# Nanobody substitutions against a MaoC-like domain-containing protein

Target, a MaoC-like domain-containing protein from Nocardiaceae: MTVQLPEVRLPLTFQRLIMSAGASRDFAPAHIDPDAARAGGAPGAYADVMFVLAMFERCVGEWAGGRGTLQSLDGITLHGFVLAGEDVVVRGVVTQECDTSTTVDLVLVQAADRRAASATAVVRWEGA

Starting nanobody, numbered sequentially along the chain: QVQLVETGGGLVQAGGSLRLSCAASGNIFGPYYMGWYRQAPGKQRELVAAINYKGGLEYADSVQGRFTISRDNAKNAVYLQMNSLTPEDTAVYFCNALIVTDPSGTTWRYYWGQGTQVTVSS

Predicted structure:
Amino acid sequence: MTVQLPEVRLPLTFQRLIMSAGASRDFAPAHIDPDAARAGGAPGAYADVMFVLAMFERCVGEWAGGRGTLQSLDGITLHGFVLAGEDVVVRGVVTQECDTSTTVDLVLVQAADRRAASATAVVRWEGA
Amino acid sequence: QVQLVETGGGLVQAGGSLRLSCAASGNIFGPYYMGWYRQAPGKQRELVAAINYKGGLEYADSVQGRFTISRDNAKNAVYLQMNSLTPEDTAVYFCNALIVTDPSGTTWRYYWGQGTQVTVSS
Repeated sequence: MTVQLPEVRLPLTFQRLIMSAGASRDFAPAHIDPDAARAGGAPGAYADVMFVLAMFERCVGEWAGGRGTLQSLDGITLHGFVLAGEDVVVRGVVTQECDTSTTVDLVLVQAADRRAASATAVVRWEGA
Repeated sequence: QVQLVETGGGLVQAGGSLRLSCAASGNIFGPYYMGWYRQAPGKQRELVAAINYKGGLEYADSVQGRFTISRDNAKNAVYLQMNSLTPEDTAVYFCNALIVTDPSGTTWRYYWGQGTQVTVSS
């Protein structure tokens, strides 16, 4: 039986990218200036790993509710840029269930189902 | 396998001090980010203090000037010195970390400790 988490879908606007950079205090030019990002080889401004982990955390949190907490995100990998101007979609699939924890494979995709990031989450369940 | 272990929690009178410690064990390529969060009953988990990969410090407004975060890179440990404690500081305190997990710097792990209870009595 394959359990899928509810998707999280969010337009990644330039305003969200700037707010994310401010919250993480990472104002590297590539995150806030499309021309600097292009000079460095990116197609445009892009989010940092802190944005990606926040999106994975949100996906798990909306699914787990108050019943569980995120214990870890393992193997967080950025396969490509997470670009401003496109929707971000986070998907999750349960891969293992134990008495007190559940393992979820997570992916962040953008246009044309391009897989920009992935991780494996471990969720700890509170109380039986 | 890398784990975070919090220590230093306990019961303290208002106005007192506690020092929390959080250490990562196992093979790691150094912490990228380490932070302290807290959660009081019926409230959401909130940031208390953090050290980012550039050594920059973050503090919640409610603890500014009373709490100090520091790091010992040799022990892969982060500390939270908590002074002038009040009952409003009562919570479970959690350490977390975002670390690089491979030698080429291409993968990360984000993980939490189990938490340590801090109780401040009036």

All structures, and all verdicts on whether a substitution strengthened, weakened or preserved binding, were computed rather than measured.

## Leucine in place of Trp108, glutamine in place of Tyr111

These CDR3 substitutions made for a far worse predicted binder than the starting design, which remained the incumbent. Trp108 had rested against the target's hydrophobic Val49, Ile76 and Leu78, its backbone hydrogen-bonded to target Gly75 and Ile76, while Tyr111 lay against target Ser72. The variant could not be placed reliably. Leucine may have covered the hydrophobic patch too poorly, but the two losses could not be separated.

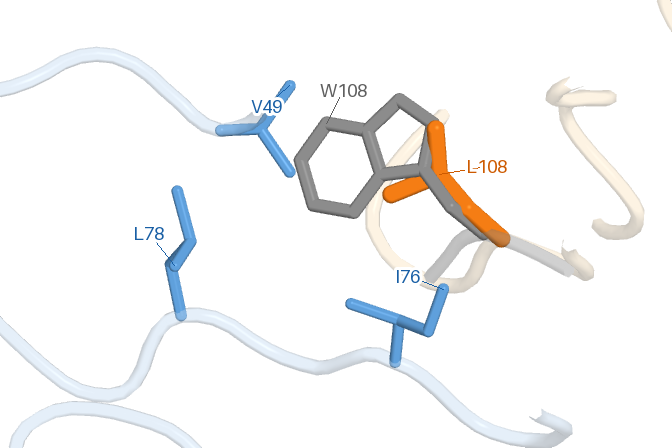
Leucine (orange) in place of Trp108 (gray), with target Val49, Ile76 and Leu78 in blue. In every panel, a dashed line is a polar contact in that particular model; the text follows the consensus of the predictions, so the two can differ.

## Phenylalanine in place of Tyr33, leucine in place of Gly105, arginine in place of Thr107

With these substitutions, predicted binding deteriorated sharply versus the incumbent. Thr107 had sat against target Thr77, whereas arginine only grazed target Ile76 and Thr77. Binder positions 33 and 105 had no consistent contact before or after, so the contacts explained little of so large a drop.

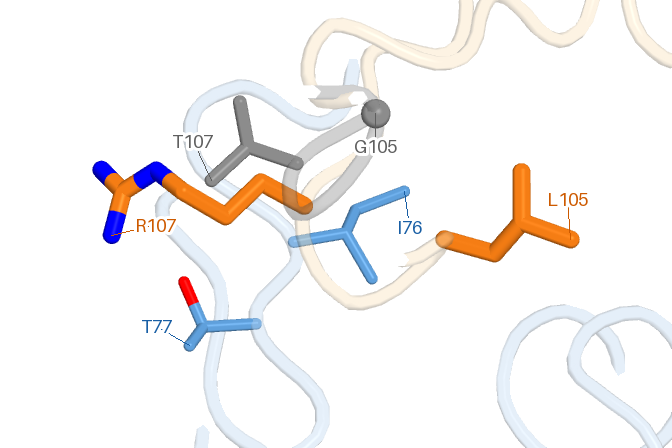
Arginine in place of Thr107 and leucine in place of Gly105, with target Ile76 and Thr77.

## Phenylalanine in place of Leu98, arginine in place of Tyr110, phenylalanine in place of Tyr111

This CDR3 variant was evaluated for binding, and the computed call was strongly unfavorable. Tyr110 had nestled among target Leu53, Glu57, Leu70 and Leu73, hydrogen-bonding to Glu57, while Leu98 only brushed the target. No dependable pose emerged. Arginine could in principle pair with the glutamate, but probably suited the surrounding leucines less well than a ring.

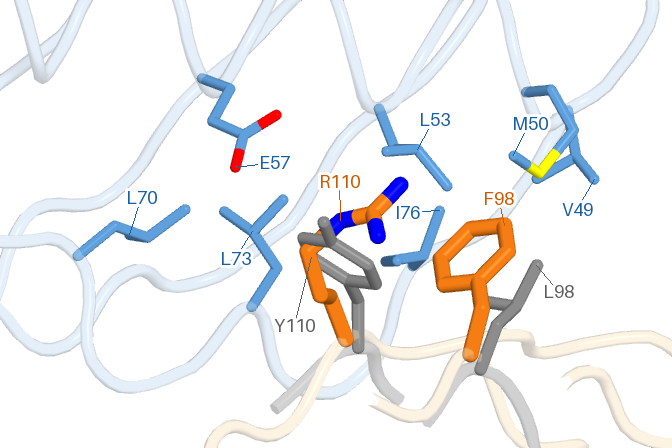
Arginine in place of Tyr110 and phenylalanine in place of Leu98, overlaid on the incumbent's pose with target Leu53, Glu57 and Leu73.

## Tyrosine in place of Trp108, asparagine in place of Arg109

This pair was worth a look, because it improved predicted binding, and the variant became the incumbent. Tyr108 kept tryptophan's contacts with target Val49, Ile76 and Leu78 and its backbone pairing, suggesting that a single ring sufficed. Asn109 gave up arginine's salt bridge to target Asp74 and hydrogen-bonded to the backbone of target Gly75. Either substitution, or both, could have supplied the gain.

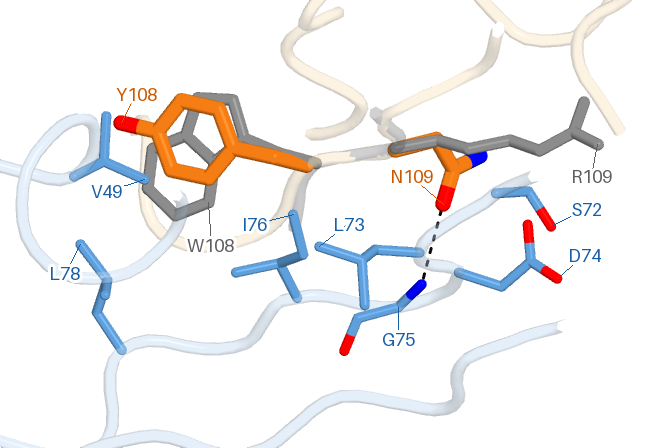
Tyrosine in place of Trp108 and asparagine in place of Arg109, with target Val49, Asp74, Gly75 and Ile76.

## Methionine in place of Tyr32, histidine in place of Asn109, glutamate in place of Tyr110

Against the target, these substitutions made for a much poorer modelled binder, with no reliable pose. In CDR1, Tyr32 had hydrogen-bonded to target Asp26 and leaned on target Val49 and Met50. Methionine lacks its hydroxyl, and histidine may not have reproduced the Asn109 bond. Glutamate at 110 plausibly added repulsion from target Glu57.

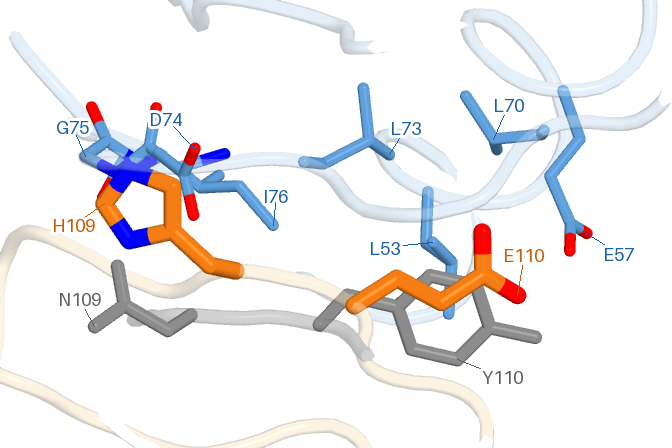
Glutamate in place of Tyr110 and histidine in place of Asn109, overlaid on the incumbent's pose with target Glu57, Leu73 and Gly75.

## Histidine in place of Tyr32, methionine in place of Tyr108, histidine in place of Tyr111

With this combination, computed binding fell far below the incumbent's. His32 lost target Asp26 and Met50, and His111 lost target Gln71. Met108 preserved the backbone pairing but covered only Val49 of the target's hydrophobic patch. Nearby, binder Thr106 lost its backbone bond to target Leu78, and binder Thr107 shifted from target Thr77 to Gly75. New contacts from binder Leu98 and Asn109 apparently did not compensate.

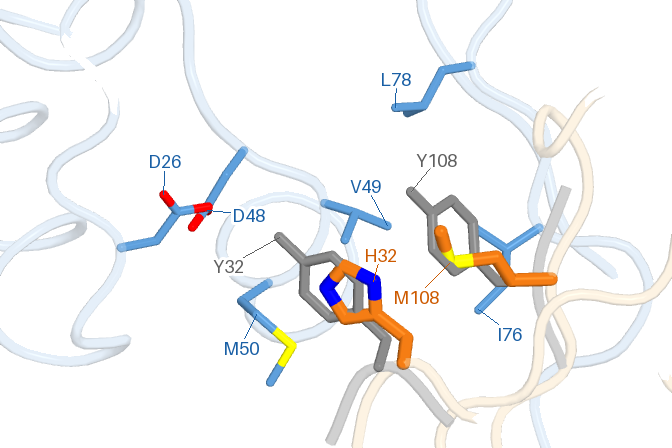
Methionine in place of Tyr108 and histidine in place of Tyr32, with target Asp26, Val49, Ile76 and Leu78.

## Tyrosine in place of Leu98, phenylalanine in place of Tyr108, tryptophan in place of Asn109

The predicted effect of this set on binding was judged highly unfavorable. Leu98 had touched target Val49, and Asn109 had bonded to the target backbone, so larger rings there may have crowded the interface. Phenylalanine removed only the hydroxyl at 108. Without a trustworthy pose, the cause stayed uncertain.

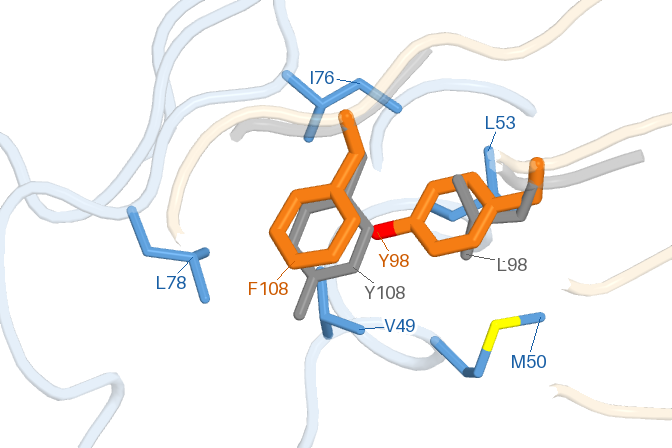
Phenylalanine in place of Tyr108 and tyrosine in place of Leu98, with target Val49, Met50, Leu53 and Ile76.

## Leucine in place of Thr106, isoleucine in place of Tyr108, valine in place of Tyr110

This variant merited attention because it severely impaired predicted binding. The original residues had all paired backbone to backbone with the target strand running from Leu73 to Leu78. Their replacements could in principle do likewise, yet no convincing pose was found. Hydrophobicity alone, without the reach of the rings, was probably insufficient.

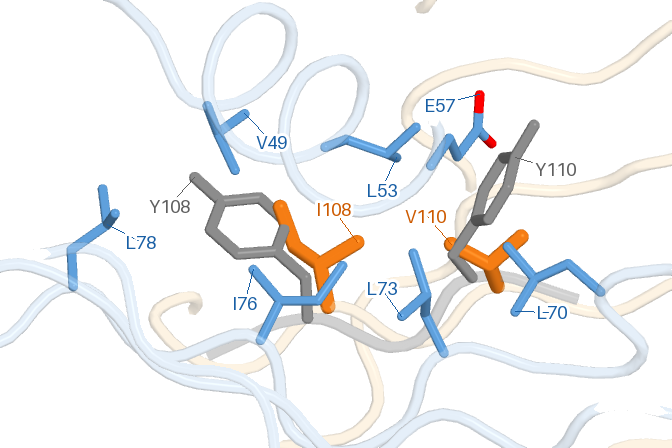
Valine in place of Tyr110 and isoleucine in place of Tyr108, with target Val49, Glu57, Leu73 and Ile76.

## Arginine in place of Tyr33, arginine in place of Lys54, phenylalanine in place of Tyr108

These substitutions made for a better predicted binder, and all were carried forward in the new incumbent. Phe108 retained tyrosine's hydrophobic contacts and backbone bonds, so the hydroxyl appeared dispensable. Arg33 still lay against target Met50. In CDR2, Arg54 only skimmed target Asp26, where lysine had formed a salt bridge, and binder Leu98 eased away from target Val49. The contacts did not explain the gain, but the result suggested that Phe108 alone had not caused the earlier loss with Tyr98 and Trp109.

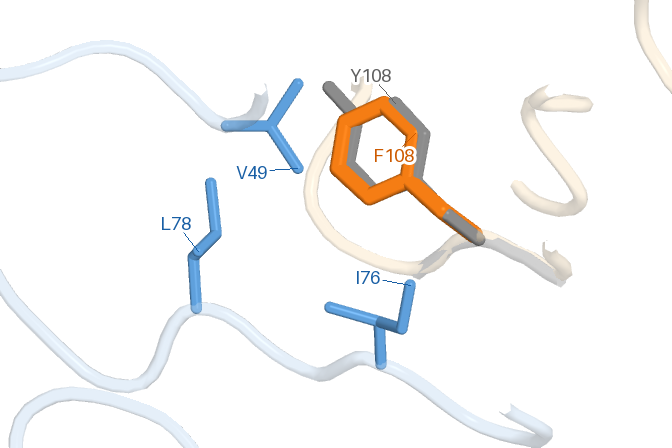
Phenylalanine in place of Tyr108, with target Val49, Ile76 and Leu78.

## Asparagine in place of Leu98, leucine in place of Thr106

With this pair, modelled binding deteriorated greatly versus the incumbent, and the pose became uncertain. Leu98 had lightly touched target Val49, Met50, Leu53 and Ile76, a nonpolar setting likely to disfavor asparagine. It may also have supported the shape of CDR3. Thr106 had bonded to target Leu78 through its backbone, leaving its side chain's role unclear.

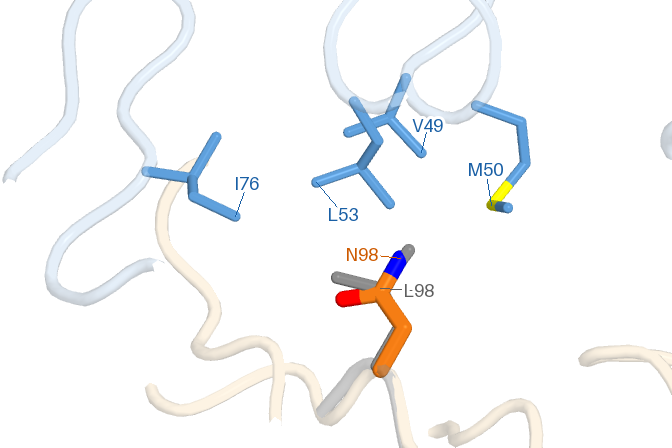
Asparagine in place of Leu98, with target Val49, Met50, Leu53 and Ile76.

## Leucine in place of Asn109, leucine in place of Tyr110, histidine in place of Tyr111

These adjacent substitutions were assessed for binding, and the prediction was strongly unfavorable. Leu109 exchanged the bond to target Gly75 for contact with target Asp74. Leu110 held target Leu53 and Leu73 but lost Leu70 and Glu57. His111 lost tyrosine's hydrogen bond to target Asp74 and scarcely reached target Ser72. These losses apparently outweighed a new salt bridge between binder Arg54 and target Asp26.

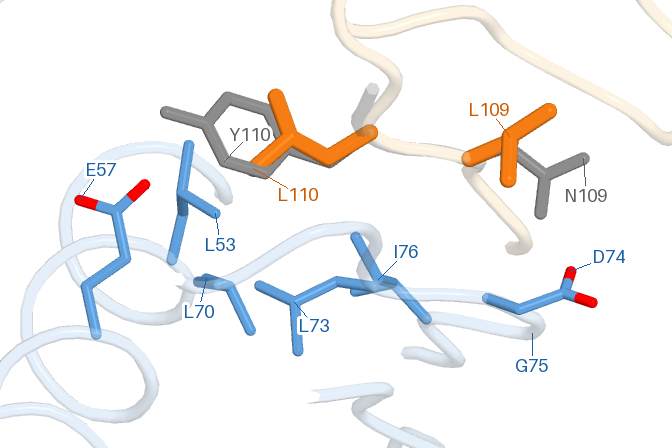
Leucine in place of both Tyr110 and Asn109, with target Leu53, Glu57, Leu73 and Asp74.

## Glutamine in place of Asn52, aspartate in place of Thr107, tryptophan in place of Phe108

This combination was of interest because it greatly weakened computed binding, leaving no credible pose. Asn52 had hydrogen-bonded to the backbone of target Arg25, a geometry that longer glutamine might miss. Aspartate put a charge where Thr107 had met target Thr77. Tryptophan had fitted at 108 in the starting design, making it a less likely sole cause.

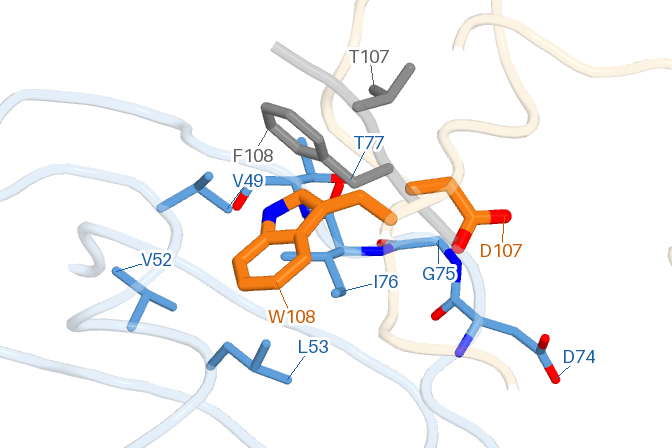
Tryptophan in place of Phe108 and aspartate in place of Thr107, overlaid on the incumbent's pose with target Val49, Ile76 and Thr77.

## Glutamate in place of Asn52, histidine in place of Glu58, tyrosine in place of Asn109

Against the target, this set made for a worse predicted binder than the incumbent. Glu52 rested on target Ser24 and Tyr109 on target Asp74, each giving up an asparagine's hydrogen bond to the target backbone. His58 gained a hydrogen bond to target Arg25, seemingly too little to offset those losses.

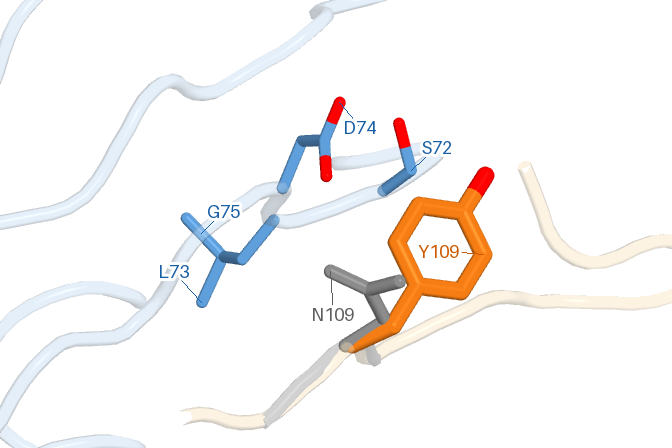
Tyrosine in place of Asn109, with target Ser72, Leu73, Asp74 and Gly75.

## Glutamine in place of Arg33, glutamate in place of Tyr110

With these substitutions, expected binding dropped steeply versus the incumbent, and the complex could not be modelled with confidence. Glutamate again removed the ring from among the target's leucines and would have set a like charge beside target Glu57. Replacing Arg33, which had contacted target Met50, may also have contributed.

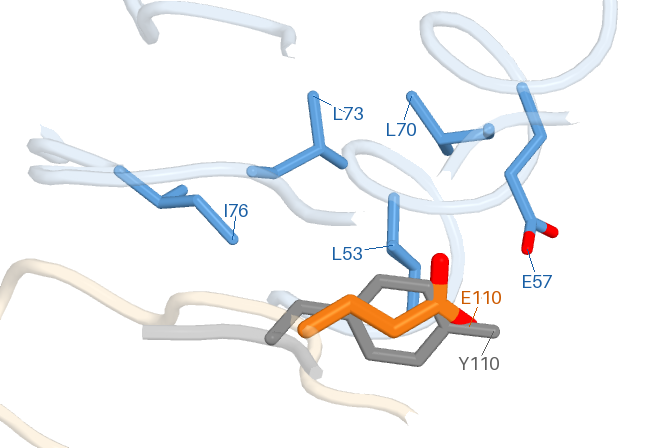
Glutamate in place of Tyr110, overlaid on the incumbent's pose with target Leu53, Glu57, Leu70 and Leu73.

## Histidine in place of Tyr32, phenylalanine in place of Gly105

This pair was evaluated for binding, and the computed call was neutral, so the incumbent stayed. His32 kept target Val49 but lost Asp26 and Met50, while binder Leu98 regained closer contact with target Val49. Phe105, like glycine, only grazed target Leu78. The tolerance of His32 here suggested that its earlier partners, Met108 and His111, had mattered more.

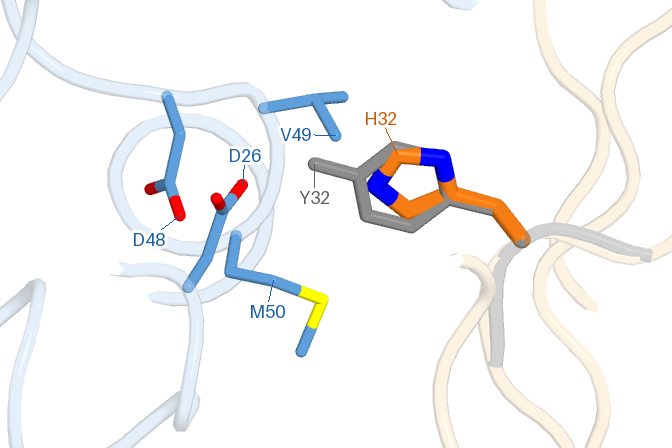
Histidine in place of Tyr32, with target Asp26, Asp48, Val49 and Met50.

## Lysine in place of Arg54, glutamine in place of Leu57

These CDR2 substitutions were worth a look, because they left predicted binding about the same, and neither was kept. Lys54 only brushed target Asp26 and Ala28, without restoring the earlier salt bridge. Gln57 lost leucine's backbone hydrogen bond to target Arg25. Both positions therefore looked peripheral.

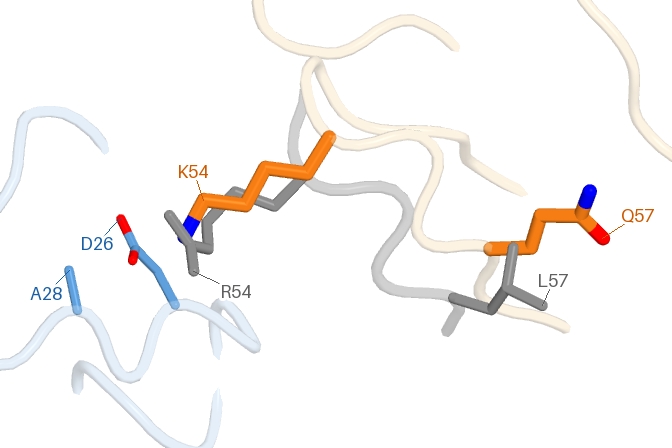
Lysine in place of Arg54 and glutamine in place of Leu57, with target Asp26 and Ala28.

## The final design and what the predictions favored

The best design carried arginine in place of Tyr33 and Lys54, phenylalanine in place of Trp108, and asparagine in place of Arg109. It was predicted to bind better than the start, with moderate confidence in its interface.

Final sequence: QVQLVETGGGLVQAGGSLRLSCAASGNIFGPYRMGWYRQAPGKQRELVAAINYRGGLEYADSVQGRFTISRDNAKNAVYLQMNSLTPEDTAVYFCNALIVTDPSGTTFNYYWGQGTQVTVSS

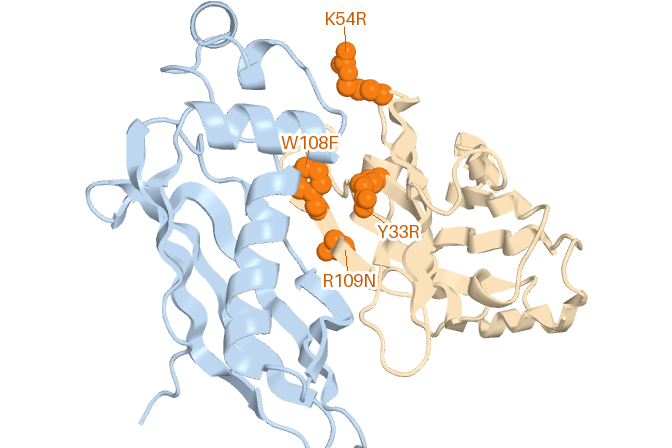
The final complex, with the target pale blue, the binder pale orange, and side chains that differ from the start as orange spheres.

The predictions favored a binder whose residues 106 to 112 ran along target Gln71 to Leu78, held by backbone hydrogen bonds. Position 108 did best with an aromatic ring, phenylalanine or tyrosine, over target Val49, Ile76 and Leu78. At 110, tyrosine offered both a ring for the target's leucines and a hydroxyl for its Glu57. The best design also had Asn109 bonding to the target backbone, Tyr111 reaching target Asp74, and threonines at 106 and 107. CDR1 and CDR2 added contacts around target Arg25, Asp26 and Met50, with some latitude at binder positions 32, 54 and 57.

The predictions disfavored variants with nonaromatic residues at 108, charged or aliphatic residues at 110, a charge at 107, or replacements for binder Asn52, Leu98, Thr106 or Tyr111. Because substitutions always came in groups, these preferences remained inferences. Overall, the favored designs combined aromatic coverage with well-placed hydrogen bonds, and did without salt bridges to target Asp26 or Asp74.